# An antibody Fv against a gamma-butyrobetaine hydroxylase-like domain

The target is a gamma-butyrobetaine hydroxylase-like N-terminal domain-containing protein from Planctomycetota: MSDCRPLAIRRCRDGGIEIDWSDGTQSVYSPQFLRDACPCATCREKRTVPTETNPLQVLQPSDVVEMAVSAMEPVGQYAYKIFFSDGHDSGIYTLEYLHELG

The starting binder is an antibody Fv: VH: EVQLVESGGGLVKPGGSLKLSCAASGFTVSKRRMSWVRQSPEKRLEWVAEVEAKTDKTYYPDTLTGRFTISRDNAKNTLYLEMTSLRSEDTAMYYCASPILGRDYWGQGTLVTVSA VL: DIVMTQSPSSLAVSVGEKVTMSCRSSQSLLFLGGGKNDLAWFQQKPGQSPKMLIYWASKRLSGVPDRFTGSGSGTDFTLTISSVQAEDLAVYYCKQDDIDPTFGGGTKLEIK

A model of the two together, with the target as the first chain:
């Protein structure tokens, strides 16, 4: 299955993406799900440490970012760098990782 | 072999309703994005409804919201388009379609004619 | 919505001639970096449903004859048929499939 490749990638109205794979499967990813699964070192570190709640900080409407995938760039033949609407762009998602998530 | 077969079209008066069916074989409807596309008598193609793969999320053009409803019956492997408040401009050939292995598969279509 | 504009609306040629038809989008189709454009070309023969020939602007589907070539990037795209055959009589559509899909108005190819 090392040859599983995207045959189509499109943006969804919710700001996520859909991938149609060469093995005949189809995957749909919400933008927040992809953002939460970002494989960069900083995001992996946050996932392995329990999330601390800050009871003194309340999110304001201006602090809420509508999450969306804004762009994708190929990295070599087997990965994409994914850009998010919150400015995060440090995640390199391998095709294998994307297929596993989907 | 992938096959899509539409049915349920016909002649209907303005303000009327119709429910179209699309029987699918060769794949599982619930696991794929499914769409309805219509082709006017002038041969213009227009997307009119979509249901997301693996979920029940549905999407429509703003101009059709509230009049058309896409749904599926997974036990029958069938896609539906329920159309209400039909107008003469809804006269078209209605196709169901799905991307499978990088290819858009389309049925043969079912004709809807809205006329007084 | 991304408006797709095709030209010419129709043309007539003899068997063996080269034809070129164009498709223009109102916005760039380069969502995927590295030159991948979310544009497909479809052929609709008389009495048939549309069938995809080309995706990503230039990639032919398996079984599509080599005489069909898609090209272009960003907003301007071209379908070329290098030597038209009688069975190529059809209407040709471009489609973008980003967010909400939209289609061009079609180019009708007639054989003299």
């Amino acid at each position: 299955m090392s040859d599983c490749r995207p045959l189509a990638i499109r943006r969804c109205r919710d700001g996520g993406i859909e991938i149609d794979w060469s093995d005949g499967t189809q995957s749909v990813y919400s933008p927040q799900f992809l953002r939460d699964a970002c494989p960069c070192a900083t995001c992996r570190e946050k996932r392995t440490v329990p999330t601390e709640t800050n009871p003194l900080q309340v999110l304001q409407p201006s602090d809420v970012v509508e999450m969306a995938v804004s762009a994708m760039e190929p990295v070599g033949q087997y990965a994409y760098k994914i850009f998010f609407s919150d400015g995060h762009d440090s995640g390199i998602y391998t095709l294998e990782y994307l297929h596993e998530l989907g | 072999e992938v096959q899509l077969v539409e049915s349920g079209g016909g002649l209907v008066k303005p303000g009327g309703s119709l429910k179209l069916s699309c029987a699918a074989s060769g794949f599982t409807v619930s696991k794929r994005r499914m769409s309805w596309v219509r082709q006017s008598p002038e041969k213009r193609l227009e997307w009119v409804a979509e249901v997301e793969a693996k979920t029940d999320k549905t999407y429509y053009p703003d101009t059709l919201t509230g009049r058309f409803t896409i749904s599926r019956d997974n036990a029958k492997n069938t896609l539906y388009l329920e159309m209400t408040s039909l107008r003469s401009e809804d006269t078209a050939m209605y196709y169901c379609a799905s991307p499978i292995l990088g290819r858009d598969y389309w049925g043969q279509g079912t004709l809807v004619t809205v006329s007084a | 919505d991304i408006v797709m504009t095709q030209s010419p609306s129709s043309l007539a040629v003899s068997v063996g001639e080269k034809v070129t038809m164009s498709c223009r989008s109102s916005q760039s189709l380069l969502f995927l970096g590295g030159g991948k454009n979310d544009l497909a070309w479809f052929q609709q023969k008389p009495g048939q449903s549309p069938k995809m020939l080309i995706y990503w602007a230039s990639k032919r589907l398996s079984g599509v004859p080599d005489r069909f070539t898609g090209s272009g990037s960003g907003t301007d795209f071209t379908l070329t048929i290098s030597s038209v055959q009688a069975e190529d009589l059809a209407v040709y559509y471009c489609k973008q499939d980003d967010i909400d899909p939209t289609f061009g108005g079609g180019t009708k190819l007639e054989i003299k």

The site is formed mostly by target strands. It includes basic residues (R10, R11, R13), acidic residues (D14, E18, D20), a stretch from G24 to V28, and hydrophobic residues such as L7, I9, A71 and M72. Binder residues carry the label VH or VL, and unlabelled residues belong to the target. Numbering runs sequentially along each chain.

All structures and binding changes here are computed, not measured in a laboratory. Each design is built from and compared with the baseline, the best design up to that point.

## The M72 patch and the Q26 strand

VH I100L with VL F31L and G33I is expected to reduce affinity. In CDR-L1, VL F31 lies against R11, V69, A71 and M72, whereas leucine only grazes S70 and A71. VL I33 reaches I9 but lacks the glycine's backbone hydrogen bond with M72. VH position 100 stays peripheral.

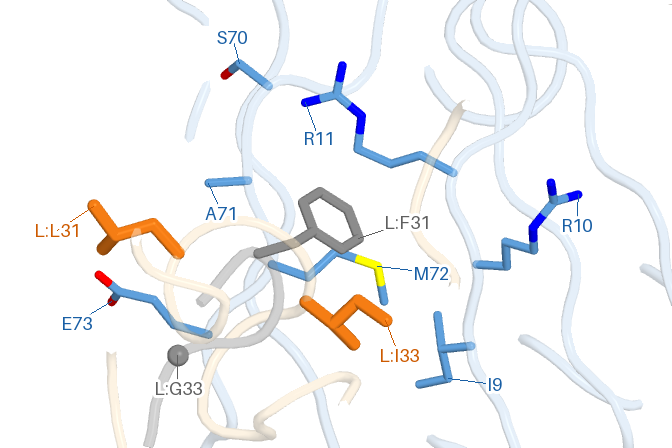
VL F31L and G33I near I9, R11, A71 and M72, with old side chains gray, new ones orange and target residues blue. Only one of the repeated predictions is pictured each time, with dashes for its possible hydrogen bonds; the text follows the consensus of the predictions, so the two can differ.

With VH K54R, VH K57L and VL Y55F, predicted binding is weaker. The CDR-H2 lysines supply a hydrogen bond to the Q26 backbone and a salt bridge to D14, respectively, and neither replacement holds a steady contact. Keeping the charge at VH 54 is evidently not enough to keep its bond. VL position 55 skims L7 either way.

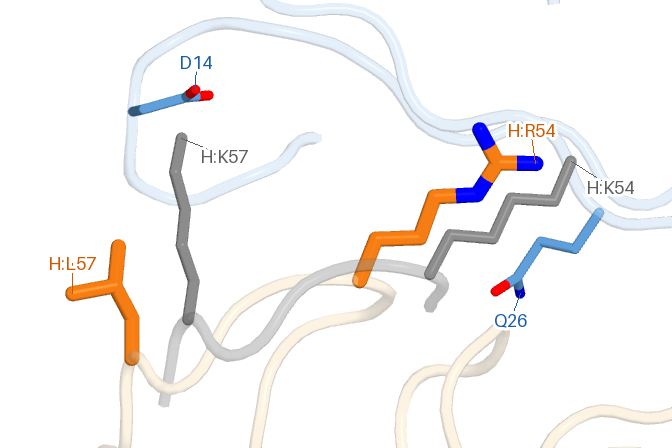
VH K54R and K57L with D14 and Q26.

The design carrying VH K31S, E52M and A53Y is predicted to bind more weakly. Methionine moves the contact from V28 to C12, and tyrosine covers both Q26 and V28. However, the hydrogen bonds from VH R33 and K54 to Q26 disappear, as does the VH K57–D14 salt bridge. Added bulk may displace these polar contacts.

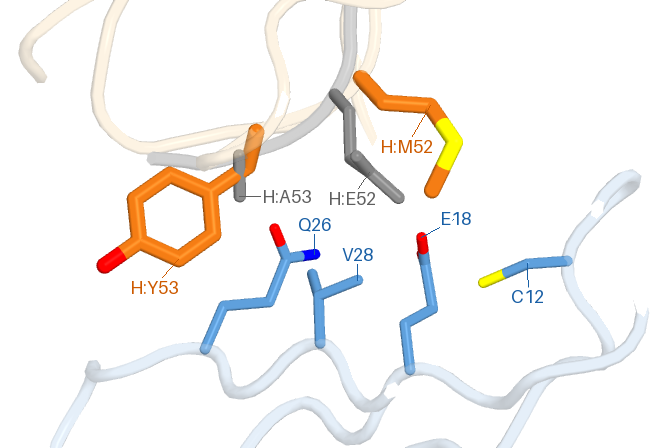
VH E52M and A53Y among C12, E18, Q26 and V28.

Combining VH A53T, VH G102W and VL G33S is expected to reduce affinity sharply. The original small residues sit close to Q26, D20 and M72, respectively. Crowding is possible, but the complex is too uncertain to show a cause.

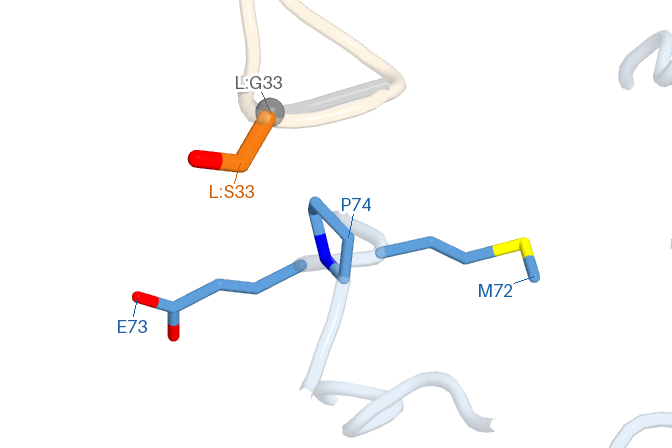
VL G33S beside M72, E73 and P74.

VH E50Y with VL F31L and G33S leaves predicted binding essentially unchanged. Tyrosine gives up the salt bridge to R10, while VL L31 and S33 move from the M72 region to R10 and I9. The contacts do not explain why these losses are tolerated, but VL G33S is clearly not always costly.

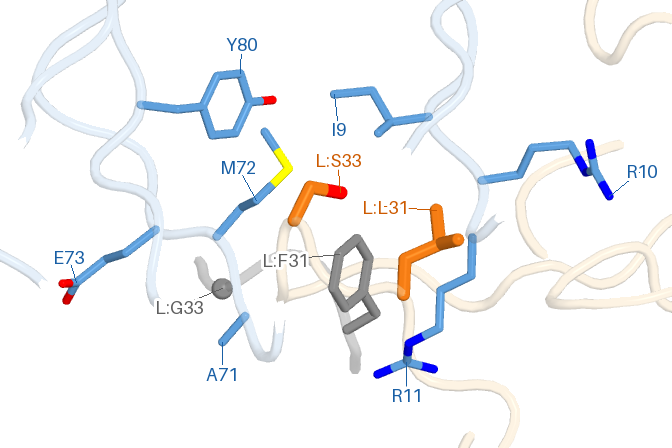
VL F31L and G33S near I9, R10, R11 and M72.

## Charged contacts around R10 and R13

Predicted binding is much weaker with VH R33N, VH Y59W and VL D98Y. The mutations remove the charges behind the VH R33–E18 and VL D98–R11 salt bridges and enlarge a ring beside R13. Lost charge pairing is plausible, though no reliable binding geometry emerges.

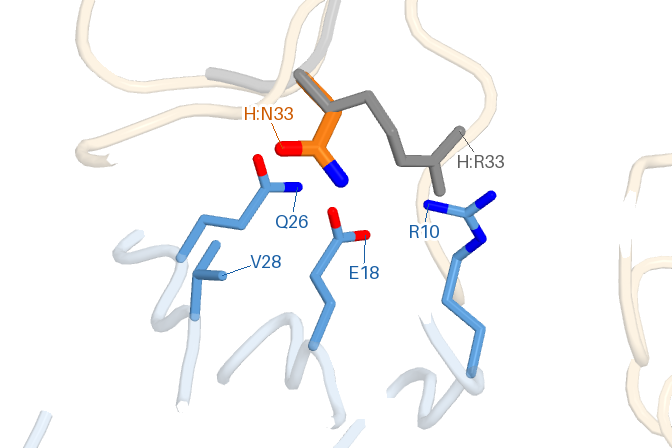
VH R33N, overlaid on the earlier pose, with R10, E18, Q26 and V28.

A design with VH R32K, VH E50D and VL F31E is predicted to bind far more weakly. The VH mutations keep their charges but shorten the side chains that pair with D20 and R10. VL E31 brings a charge to a largely hydrophobic patch, which may be costly, but the binder cannot be placed with confidence.

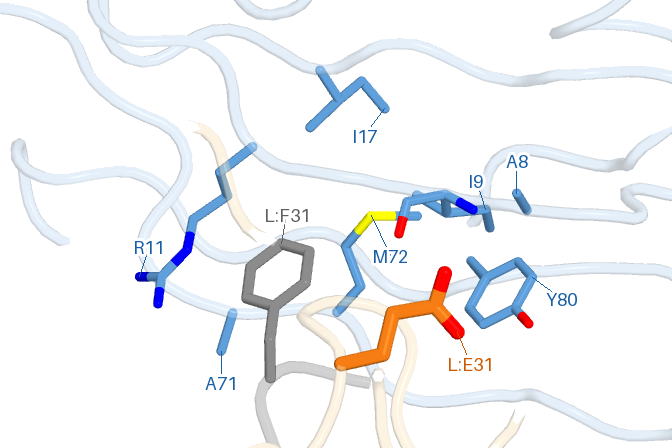
VL F31E, overlaid on the earlier pose, near I9, R11, A71 and M72.

VH R32Q with VL F31Y and P101A is expected to reduce affinity. Glutamine keeps the hydrogen bond to the G24 backbone but cannot form the salt bridge to D20. Tyrosine retains R11 while losing the phenylalanine's hydrophobic partners, and VL A101 makes no lasting contact. The VH E50–R10 salt bridge also goes.

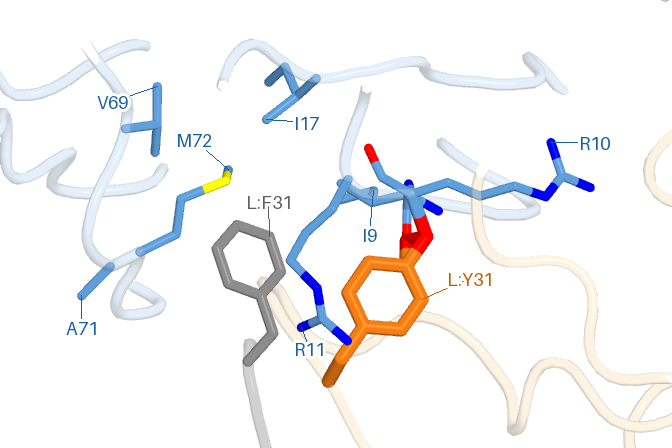
VL F31Y near R11, V69, A71 and M72.

With VH E50D, VL F31M and VL D100G, predicted binding is stronger, and this design becomes the baseline. The charge pairs rearrange: VH D50 turns to R13, previously paired with VL D100, and VL D38 takes up R10. VL M31 rests on A8, leaving neighbouring VL L32 against I9, R11, I17, A71 and M72, while VL W56 gains a hydrogen bond to the L7 backbone. The benefit may lie in this overall refitting.

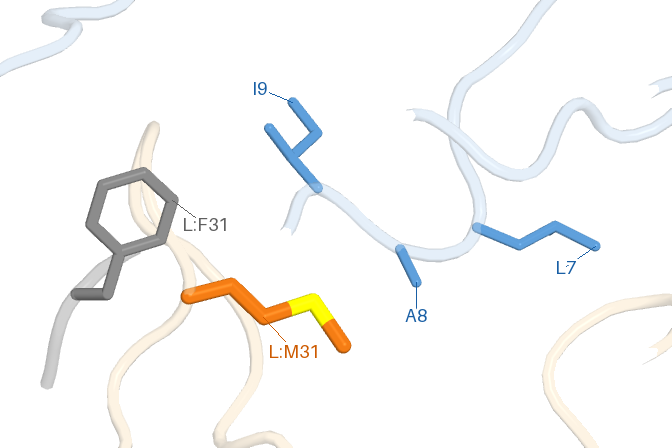
VL F31M beside L7, A8 and I9, with the old binder overlaid on the new pose.

Against this new baseline, VH R32K, VH Y59D and VL D97S give weaker predicted binding. Lysine preserves the G24 hydrogen bond, and VH D59 adds a salt bridge to R13. Serine, however, loses both the salt bridge and the close contact with R10, which may outweigh that gain.

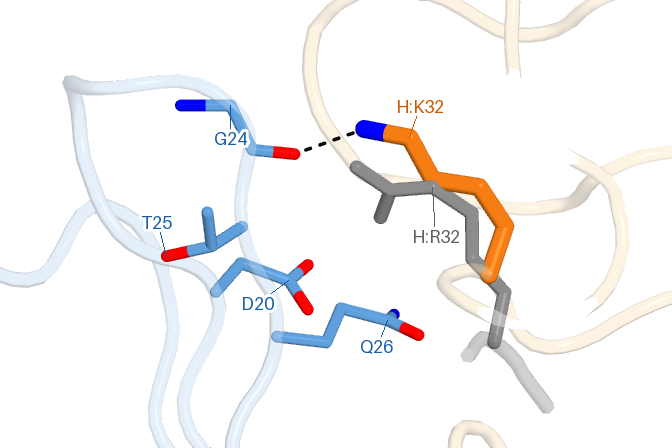
VH R32K with D20, G24, T25 and Q26.

The combination of VH Y59P, VL D97G and VL G100D is expected to reduce affinity greatly. Proline still touches R13, and VL D100 recovers its salt bridge there, but glycine loses the one to R10. Again, extra pairing with R13 does not appear to compensate.

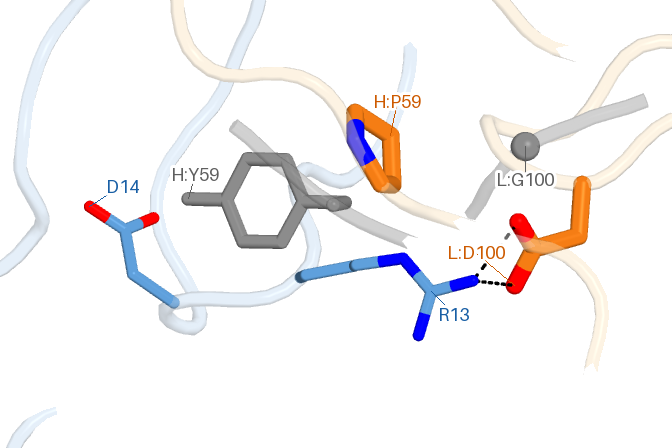
VH Y59P and VL G100D beside R13 and D14.

## CDR-L1 and the heavy-chain polar contacts

VL G33W, D38W and W56A together are predicted to bind more weakly. The new tryptophans add hydrophobic contact, VL W33 with R11, I17, V69 and M72, and VL W38 with A8 and I9. But the VL D38–R10 salt bridge and the VL W56 hold on L7 vanish, and VL L32 loses side-chain contact with I9 and M72. The rings seem to displace existing interactions.

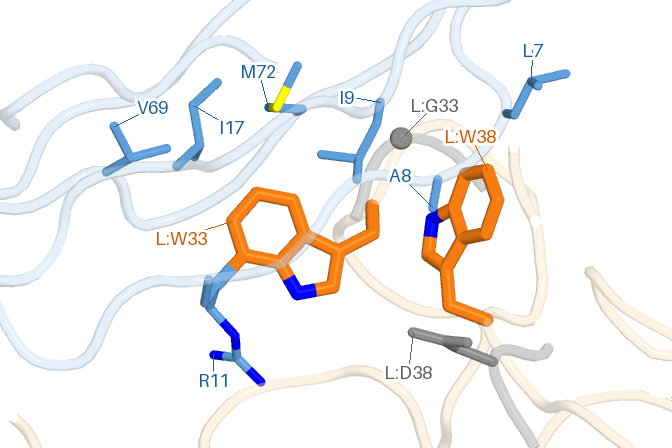
VL G33W and D38W among A8, I9, R11, I17 and M72.

Predicted binding is far weaker for VH R32H, VH K57G and VL L32I. Histidine loses the G24 hydrogen bond, and glycine removes the D14 salt bridge. Isoleucine keeps most of the leucine's partners, exchanging I17 for V69, so the VH losses are the likelier explanation.

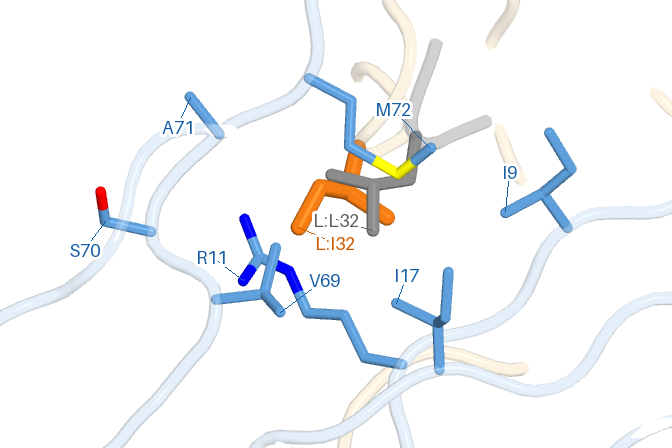
VL L32I near I9, R11, I17, V69 and M72.

Introducing VH E52D, VL L32F and VL D98E is expected to reduce affinity. Phenylalanine covers more of the hydrophobic patch and adds a backbone bond with I9. Meanwhile, VH D52 withdraws from V28, VL E98 holds R11 only through the backbone, and VL W56 loses its hydrogen bond to L7. The larger ring may gain contact at its neighbours' expense.

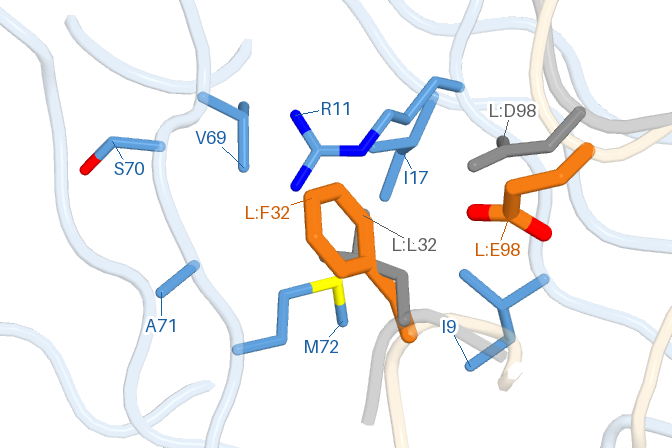
VL L32F and D98E near I9, R11, I17 and M72.

The design with VH K31N, R33I and Y59E is predicted to bind much more weakly. Isoleucine touches Q26 but lacks the arginine's E18 salt bridge and backbone bond to Q26. VH N31 and E59 make no stable contact, and VH R32 and K54 lose their hydrogen bonds. This suggests that VH R33 helps hold this side of the interface together.

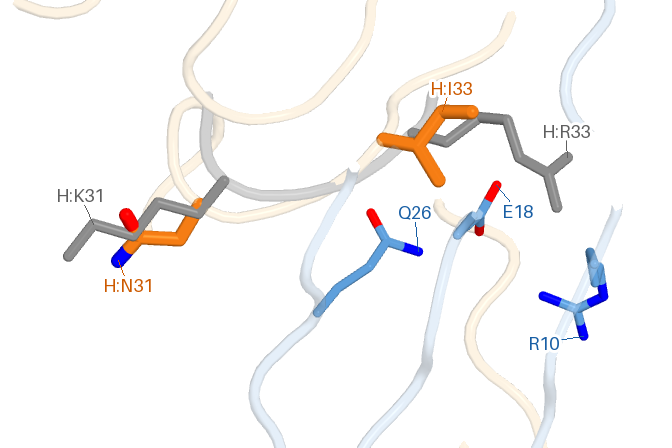
VH R33I and K31N with R10, E18 and Q26.

VL L32H, D97S and G100S make predicted binding much weaker. The more polar histidine retains only A71 from the leucine's broad contact, and VL S97 gives up the R10 salt bridge. A new hydrogen bond from VL S100 to R13 appears insufficient to offset these losses.

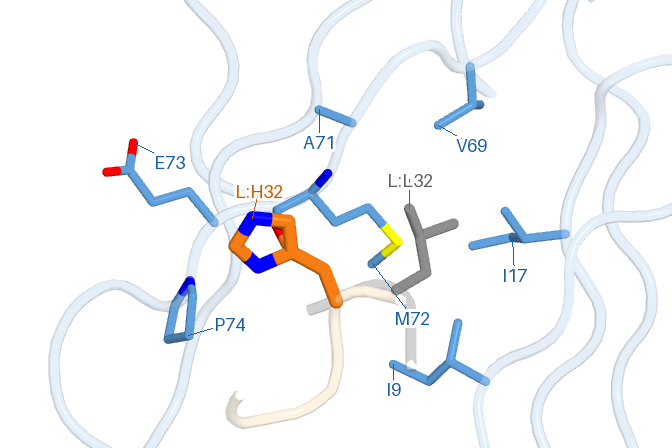
VL L32H near I9, I17, A71 and M72.

## The L7–D14 segment

VH E52Q, VH G102L and VL D98N are expected to enhance affinity, and all are carried forward. Glutamine keeps the V28 contact while removing a negative charge near D14, which probably eases repulsion. Leucine in CDR-H3 takes over L7 from VH L101, and asparagine bonds with R11 backbone to backbone. No design separates these contributions.

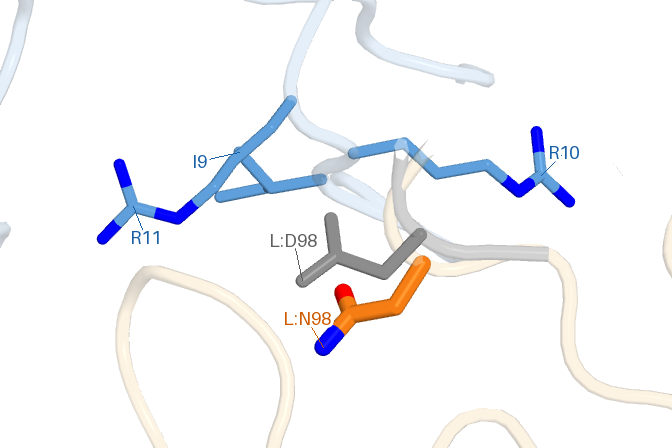
VL D98N beside I9, R10 and R11.

Adding VH Y59Q, VL D38N and VL P101E gives stronger predicted binding, and this design replaces the baseline. VH Q59 contacts D14 where tyrosine lay against R13. VL N38 trades the R10 salt bridge for a hydrogen bond to the I9 backbone, while VL D97 still pairs with R10. VL E101 bonds to R13 through its backbone, and VL M31 gains I9. These new contacts may together outweigh the lost charge pair.

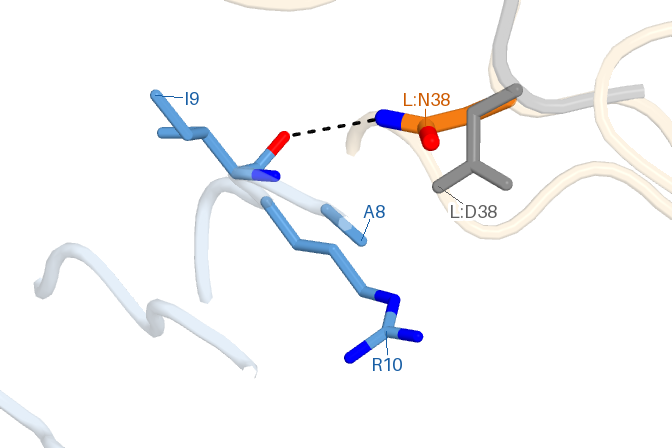
VL D38N beside A8, I9 and R10.

## The assembled interface

This last design is the best overall, with a confidently modelled interface and far stronger predicted binding than the start. It carries VH E50D, E52Q, Y59Q and G102L, and VL F31M, D38N, D98N, D100G and P101E.

Its sequence is: VH: EVQLVESGGGLVKPGGSLKLSCAASGFTVSKRRMSWVRQSPEKRLEWVADVQAKTDKTQYPDTLTGRFTISRDNAKNTLYLEMTSLRSEDTAMYYCASPILLRDYWGQGTLVTVSA VL: DIVMTQSPSSLAVSVGEKVTMSCRSSQSLLMLGGGKNNLAWFQQKPGQSPKMLIYWASKRLSGVPDRFTGSGSGTDFTLTISSVQAEDLAVYYCKQDNIGETFGGGTKLEIK

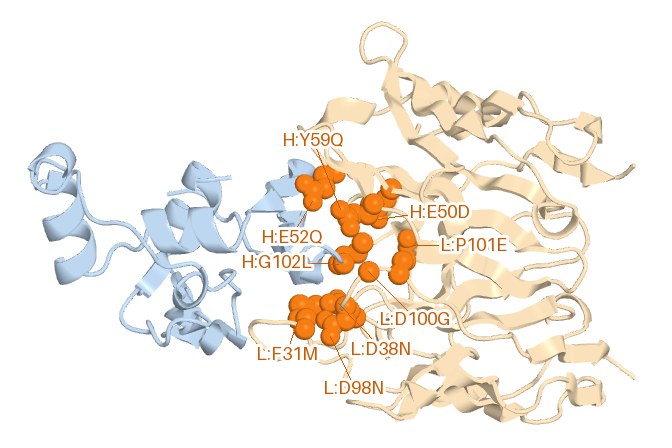
The final complex, with the target pale blue, the binder pale orange and side chains that differ from the start as orange spheres.

Because mutations come in groups, preferences at single positions are inferences. The predictions favor basic residues facing the target's acids: VH R32 at D20, VH R33 at E18 and VH K57 at D14. VH R32, R33 and K54 also secure the G24–Q26 stretch through hydrogen bonds. On the basic side, they favor the VL D97 carboxylate at R10.

Nonpolar side chains suit the hydrophobic surface: VL L32 across I9, I17, A71 and M72, VL M31 on A8 and I9, and VL W56 with VH L102 on L7. Neutral amides fit at VH 52 and 59 near D14, and at VL 38 and 98 along the backbone of I9 and R11. Glycine remains the preferred choice at VL 33 and 100, where it bonds with the M72 and R11 backbones.

The predictions argue against replacing VH R32, VH R33, VH K57 or VL D97, and against trading the R10 salt bridge of VL D97 for more contact with R13. They also disfavor a polar residue at VL 32, and large rings at VL 32, 33 or 38 or VH 53 that add surface while neighbouring contacts are lost.